# Designing a nanobody against a DUF2442 protein

The target is a DUF2442 domain-containing protein from Coriobacteriia.

Target sequence: MAVPEWVVREAAPHEDYTIELVFADGQHRVFDAAPLLEESFYKPLRQLPRFLSARVECGTVVWDDDLDIAPETLYERSRVA

Starting nanobody: QVQLQESGGGLVQAGGSLRLSCAASGGTSSILLVGWFRQAPGKEREFVAASRWYGRTTYYADSVRGRFTISRDNAKNTVYLEMNSLKPEDTAVYYCAAITDEDSDPYRPEEYDFWGQGTQVTVSS

Modelled complex:
Amino acid sequence: MAVPEWVVREAAPHEDYTIELVFADGQHRVFDAAPLLEESFYKPLRQLPRFLSARVECGTVVWDDDLDIAPETLYERSRVA
Amino acid sequence: QVQLQESGGGLVQAGGSLRLSCAASGGTSSILLVGWFRQAPGKEREFVAASRWYGRTTYYADSVRGRFTISRDNAKNTVYLEMNSLKPEDTAVYYCAAITDEDSDPYRPEEYDFWGQGTQVTVSS
Repeated sequence: MAVPEWVVREAAPHEDYTIELVFADGQHRVFDAAPLLEESFYKPLRQLPRFLSARVECGTVVWDDDLDIAPETLYERSRVA
Repeated sequence: QVQLQESGGGLVQAGGSLRLSCAASGGTSSILLVGWFRQAPGKEREFVAASRWYGRTTYYADSVRGRFTISRDNAKNTVYLEMNSLKPEDTAVYYCAAITDEDSDPYRPEEYDFWGQGTQVTVSS
């Protein structure tokens, strides 16, 4: 039963609105969340404590109040650390 | 305890569409994710799609991406699988299942805690 490479295993959010990620393929990547903050759904994350609530749930990053993001998006838009 | 009941299966011609429903009851506040799996005769149960219960992230197997859409109506405690452009190889018993542990992997059937009884989908050529 193959697990896709984009499944998130670890997430560490930072005060500069980046998230350090470890994926199922073992890659360490950094996701810049600042562009997300222009989207209506993600505007609550402009409040830093809200952004810093980021954590892994079921293979992706989630925040308080039911905010989440597709793991493929995190994988596709992040940069190798 | 979470209980899941599938409905909406049936016989459809290739190229057709079908919508499956998975109604959840009992302890539904503990559900983190509901997924669909399918099992054809002589094959292992395979992942189809999943949706977070609280949030909007969805997951799809590559074989169904672009043809199937998962959605939910939490007011009805129900998850839907809209299946379009159906092919004979989509023929299987479809099961819905629920995850209640945040460390679980949505792609692995052994990590799902609760399962429905299954509904048959048959796609004729």

The site includes the target's N-terminal segment (Val3 to Arg9), the strands and loop around Cys58, and the stretch from Asp66 to Glu72. Numbering runs sequentially along each chain, without an antibody scheme. All structures and binding changes here are computed, not measured.

## Tyr54→His and Arg108→Leu

With Tyr54→His and Arg108→Leu, the modelled complex seems more tightly bound. In CDR3, Leu108 keeps the contact with target Val3 while removing a positive charge near target Arg9. In CDR2, His54 only grazes target Asp66, where tyrosine rested. Relief of repulsion is a plausible cause, though neither substitution is isolated. Both carry forward.

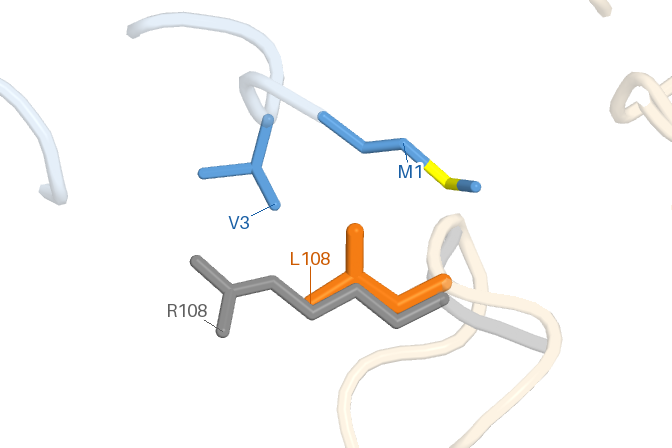
Arg108→Leu beside target Met1 and Val3, with the old side chain gray, the new orange and target residues blue. The close-ups each come from a single predicted structure, whose polar contacts are dashed; a bond that most other predictions lack is treated as absent in the text.

## Thr57→Leu and Pro106→Glu

This variant should bind far less tightly than the best design so far. Leu57 trades side-chain hydrogen bonds to target Asp68 and Ile69 for packing, and binder Tyr59 loses target Cys58 and Pro71. Glu106, like proline, only brushes Cys58. Leucine's bulk or the loss of proline's rigidity may be responsible. Neither is kept.

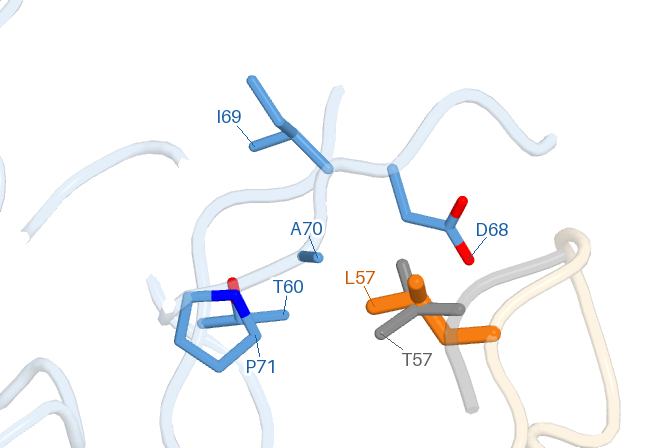
Thr57→Leu among target Thr60, Asp68, Ile69 and Ala70.

## His54→Tyr and Tyr107→Leu

In silico, this variant's affinity declines sharply, and it is dropped. Leu107 still meets target Pro4, Trp6 and Val7 but lacks tyrosine's ring and its hydrogen bond to Trp6. Position 54 stays marginal, so the contacts point tentatively to 107.

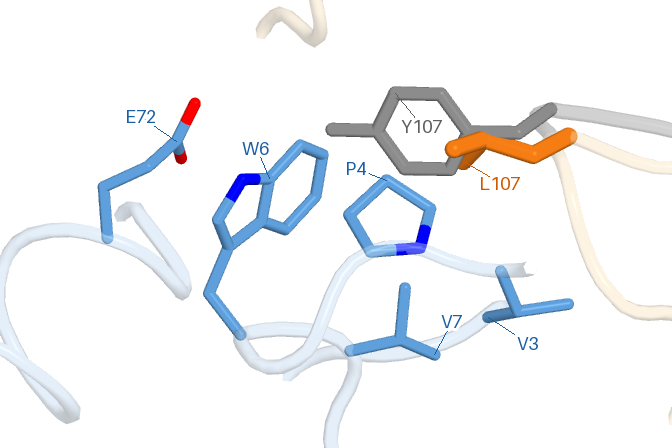
Tyr107→Leu beside target Pro4, Trp6 and Val7.

## Gly55→Leu and Arg56→Ala

Versus the best design so far, this pair is predicted to bind far worse and is discarded. Leu55 adds contacts with target Val62 and Asp66 to Asp68, but binder Arg52 loses its packing against Val62 and Asp68, suggesting crowding. Ala56 keeps the backbone hydrogen bond to Asp68 but cannot reach target Phe41.

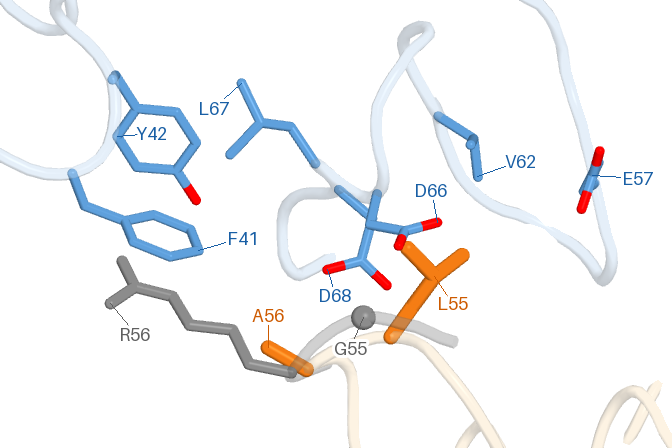
Gly55→Leu and Arg56→Ala near target Phe41, Val62 and Asp68.

## Arg52→Tyr and Arg56→Phe

With these substitutions, the binder is expected to bind much less strongly, and neither stays. No reliable pose emerges, so the new contacts are unknown. Arg52 had formed salt bridges with target Glu57 and Asp68, which a neutral tyrosine cannot replace.

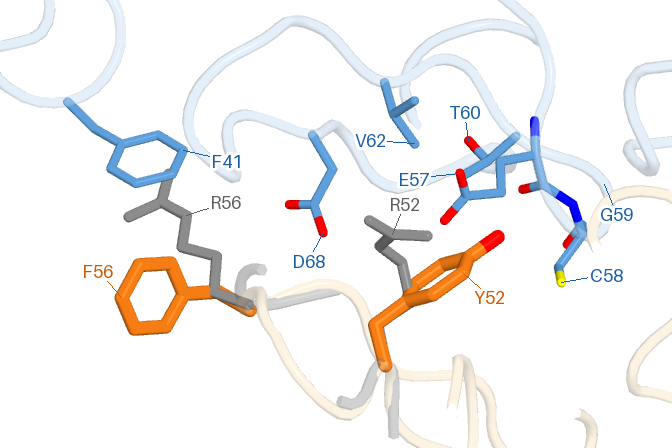
Arg52→Tyr and Arg56→Phe, overlaid on the earlier pose, near target Phe41, Glu57 and Asp68.

## Glu102→Lys

With Glu102→Lys, the modelled complex seems about as tightly bound, so Glu102 stays. Lysine removes a like-charge pairing with target Glu57 and lies against it without forming a salt bridge. The backbone hydrogen bond to target Cys58 persists and may matter more than the charge.

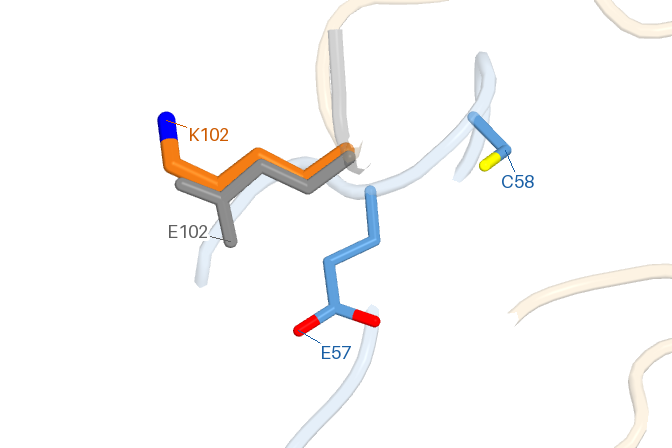
Glu102→Lys beside target Glu57 and Cys58.

## Leu33→Ile and Tyr59→Asn

This variant should bind less tightly and is set aside. Ile33 in CDR1 sits more snugly against target Cys58, but the short Asn59 loses tyrosine's hydrogen bond to the Cys58 backbone and its packing with target Pro71. Binder Arg65 also loses its salt bridge to target Glu72, and binder Tyr107 its hydrogen bond to Trp6.

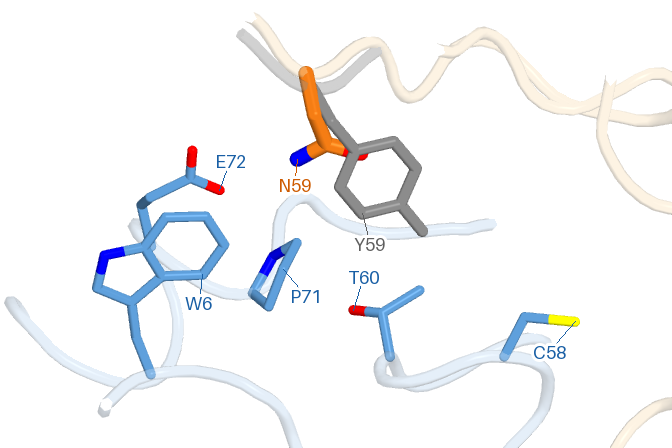
Tyr59→Asn near target Trp6, Cys58 and Pro71.

## Arg52→Ser and Tyr107→Asp

Computed affinity falls steeply with this pair, and both are rejected. The binder cannot be placed with confidence. Serine presumably forfeits the salt bridges to target Glu57 and Asp68, while aspartate would bring a charge to the nonpolar patch at target Pro4 and Val7.

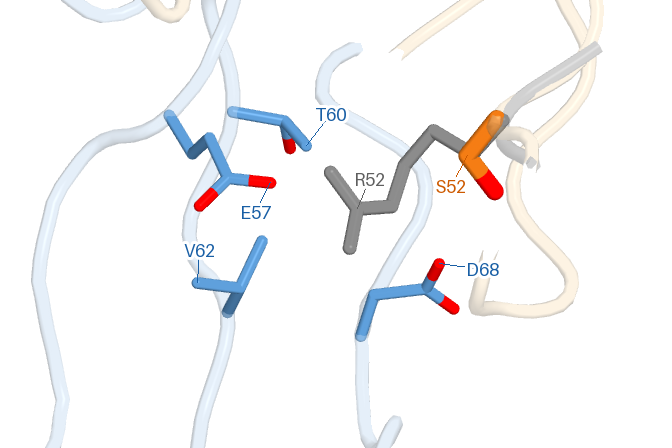
Arg52→Ser, overlaid on the earlier pose, near target Glu57, Val62 and Asp68.

## Leu32→Phe

Versus the best design so far, Leu32→Phe is predicted to bind about equally well. The ring keeps contact with target Glu57 but leaves Cys58, which binder Leu33 now meets more fully. These shifts may cancel. Leu32 remains.

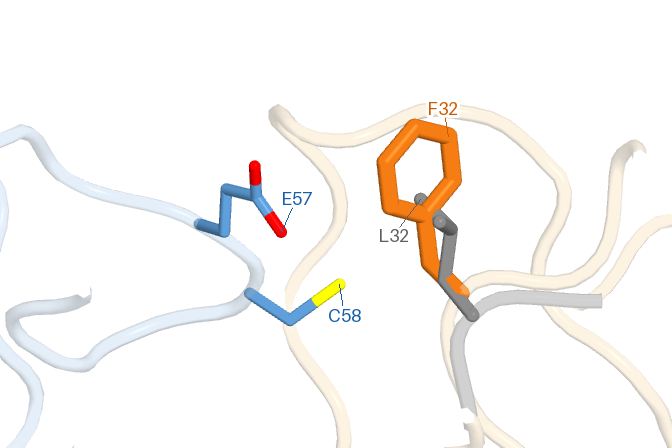
Leu32→Phe beside target Glu57 and Cys58.

## Thr57→Val

Given Thr57→Val, the binder is expected to bind more strongly. Valine has threonine's shape, with a methyl replacing the hydroxyl. It gives up side-chain hydrogen bonds, keeps the backbone bond to target Asp68, and nestles against Asp68, Ile69 and Ala70. A buried hydroxyl must repay the cost of leaving water, so compact nonpolar packing may be the better bargain here. Val57 carries forward.

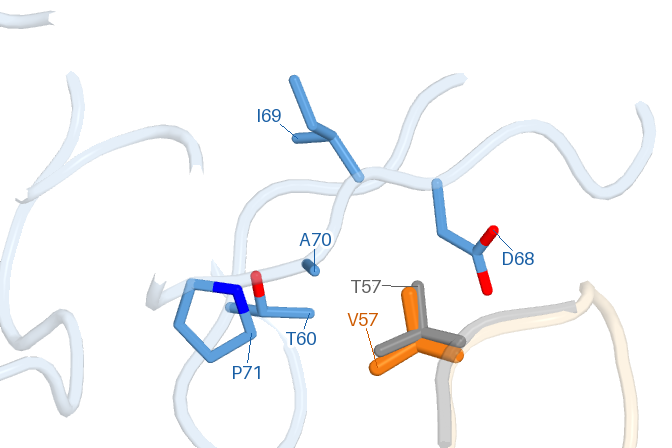
Thr57→Val among target Asp68, Ile69 and Ala70.

## Leu32→Ser and Gly55→Tyr

With this pair, the modelled complex seems much more loosely bound, and neither is kept. Ser32 loses target Glu57 and Cys58. Tyr55 gains packing and hydrogen bonds to target Arg55 and the Trp63 backbone, but binder Arg52 loses its salt bridge to Asp68. As with leucine, bulk at binder position 55 appears to displace Arg52.

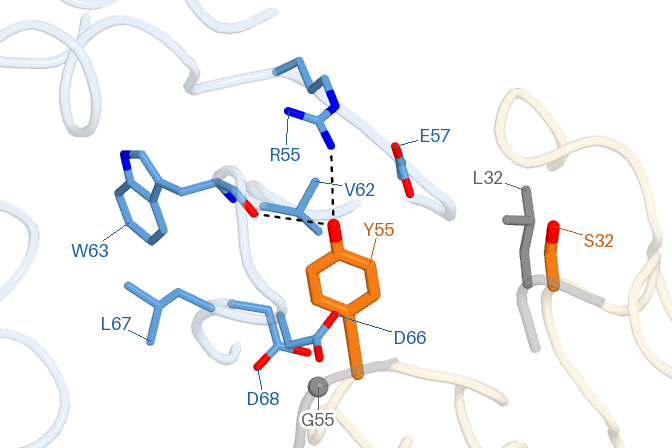
Gly55→Tyr and Leu32→Ser near target Arg55, Glu57, Trp63 and Asp68.

## Pro106→Lys

The Pro106→Lys variant should bind far less tightly, so proline stays. Lysine replaces packing against target Cys58 with a hydrogen bond to its backbone, while binder Tyr59 loses its own bond there. Proline may hold CDR3 in shape, which would also fit the earlier glutamate variant.

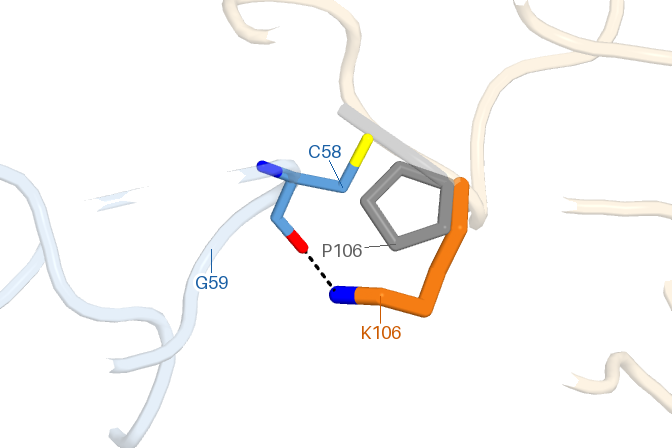
Pro106→Lys beside target Cys58 and Gly59.

## Val57→His and Asp105→Val

In silico, this variant's affinity drops markedly, and it is discarded. His57 shifts its packing from target Asp68 and Ile69 toward Pro71, which binder Tyr59 loses. Val105 gives up the salt bridge to target Arg9 and only skims Val3. Either change could be costly.

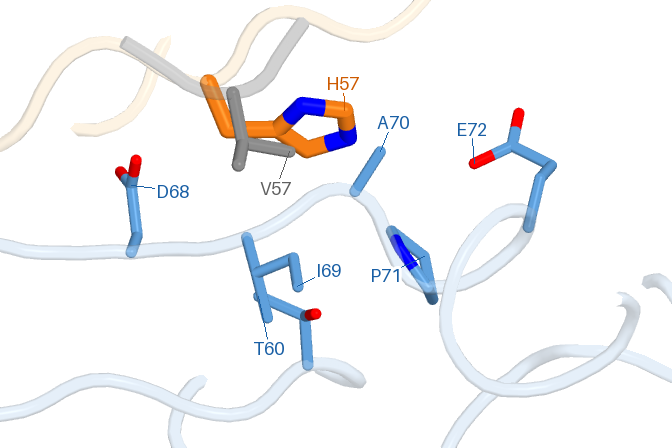
Val57→His near target Asp68, Ala70 and Pro71.

## Leu33→Phe and Glu102→Gln

Versus the best design so far, this pair is predicted to bind far worse and is dropped. Phe33 presses against target Cys58, while Gln102 keeps its backbone bond but leaves target Glu57. Binder Tyr59 and Tyr107 lose their hydrogen bonds to Cys58 and Trp6, respectively. Since 102 tolerates lysine, bulk at 33 is the likelier cause, though unproven.

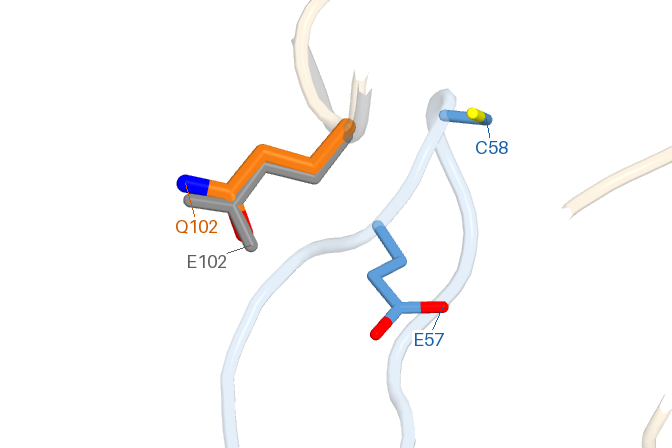
Glu102→Gln beside target Glu57 and Cys58.

## Arg56→Thr and Tyr107→Phe

With these substitutions, the binder is expected to bind more strongly. Thr56 retains target Phe41 and the backbone bond to Asp68, and adds a side-chain hydrogen bond to Asp68. Phe107 loses the hydrogen bond to target Trp6 but lays its ring against Pro4, Trp6 and Val7. Either may supply the gain, and both carry forward.

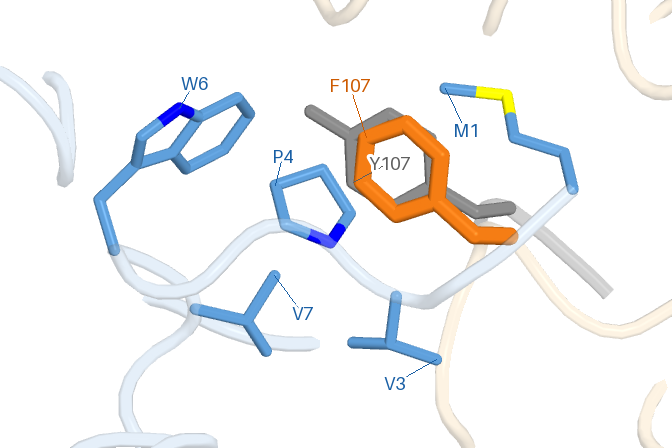
Tyr107→Phe beside target Pro4, Trp6 and Val7.

## His54→Tyr and Phe107→Val

With this pair, the modelled complex seems far more loosely bound, and neither is kept. Position 54 touches target Asp66 either way. The smaller Val107 meets target Val3 and Pro4 but loses Trp6 and Val7. This suggests that the patch prefers a ring, although both aliphatic variants at 107 also carry Tyr54.

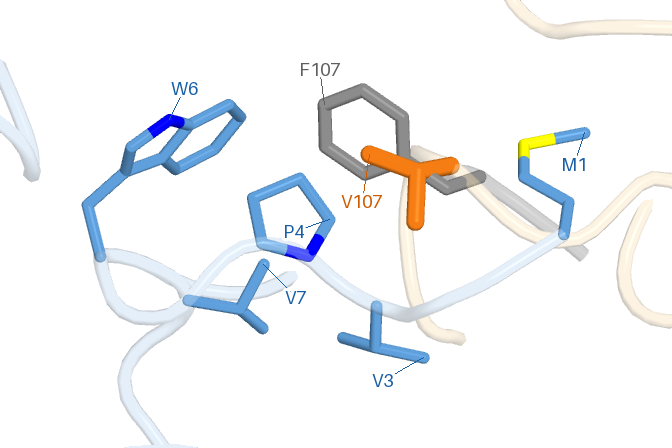
Phe107→Val near target Val3, Pro4, Trp6 and Val7.

## What the target wants

The best design overall carries Tyr54→His, Arg56→Thr, Thr57→Val, Tyr107→Phe and Arg108→Leu, and is predicted to bind far better than the start.

Final sequence: QVQLQESGGGLVQAGGSLRLSCAASGGTSSILLVGWFRQAPGKEREFVAASRWHGTVTYYADSVRGRFTISRDNAKNTVYLEMNSLKPEDTAVYYCAAITDEDSDPFLPEEYDFWGQGTQVTVSS

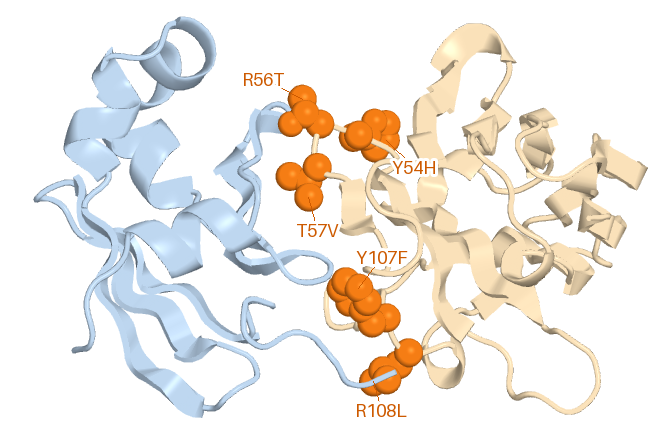
The final complex, with the target pale blue, the binder pale orange and substituted side chains as orange spheres.

In CDR2, the predictions favor Arg52 bridging target Glu57 and Asp68, with Gly55 leaving it room. They favor a small hydrogen-bonding residue at 56, a compact nonpolar one at 57, and Tyr59 spanning target Cys58 and Pro71.

In CDR3, they favor Asp105 opposite target Arg9, proline at 106, an aromatic ring at 107 against target Pro4, Trp6 and Val7, and an uncharged residue at 108. Binder positions 32 and 102 tolerate some change.

The predictions argue against replacing Pro106 and, on the less direct evidence of paired substitutions, against removing Arg52 or the ring at 107, or adding bulk at 33, 55 or 57. New contacts seem to help little when they cost a neighboring residue its own.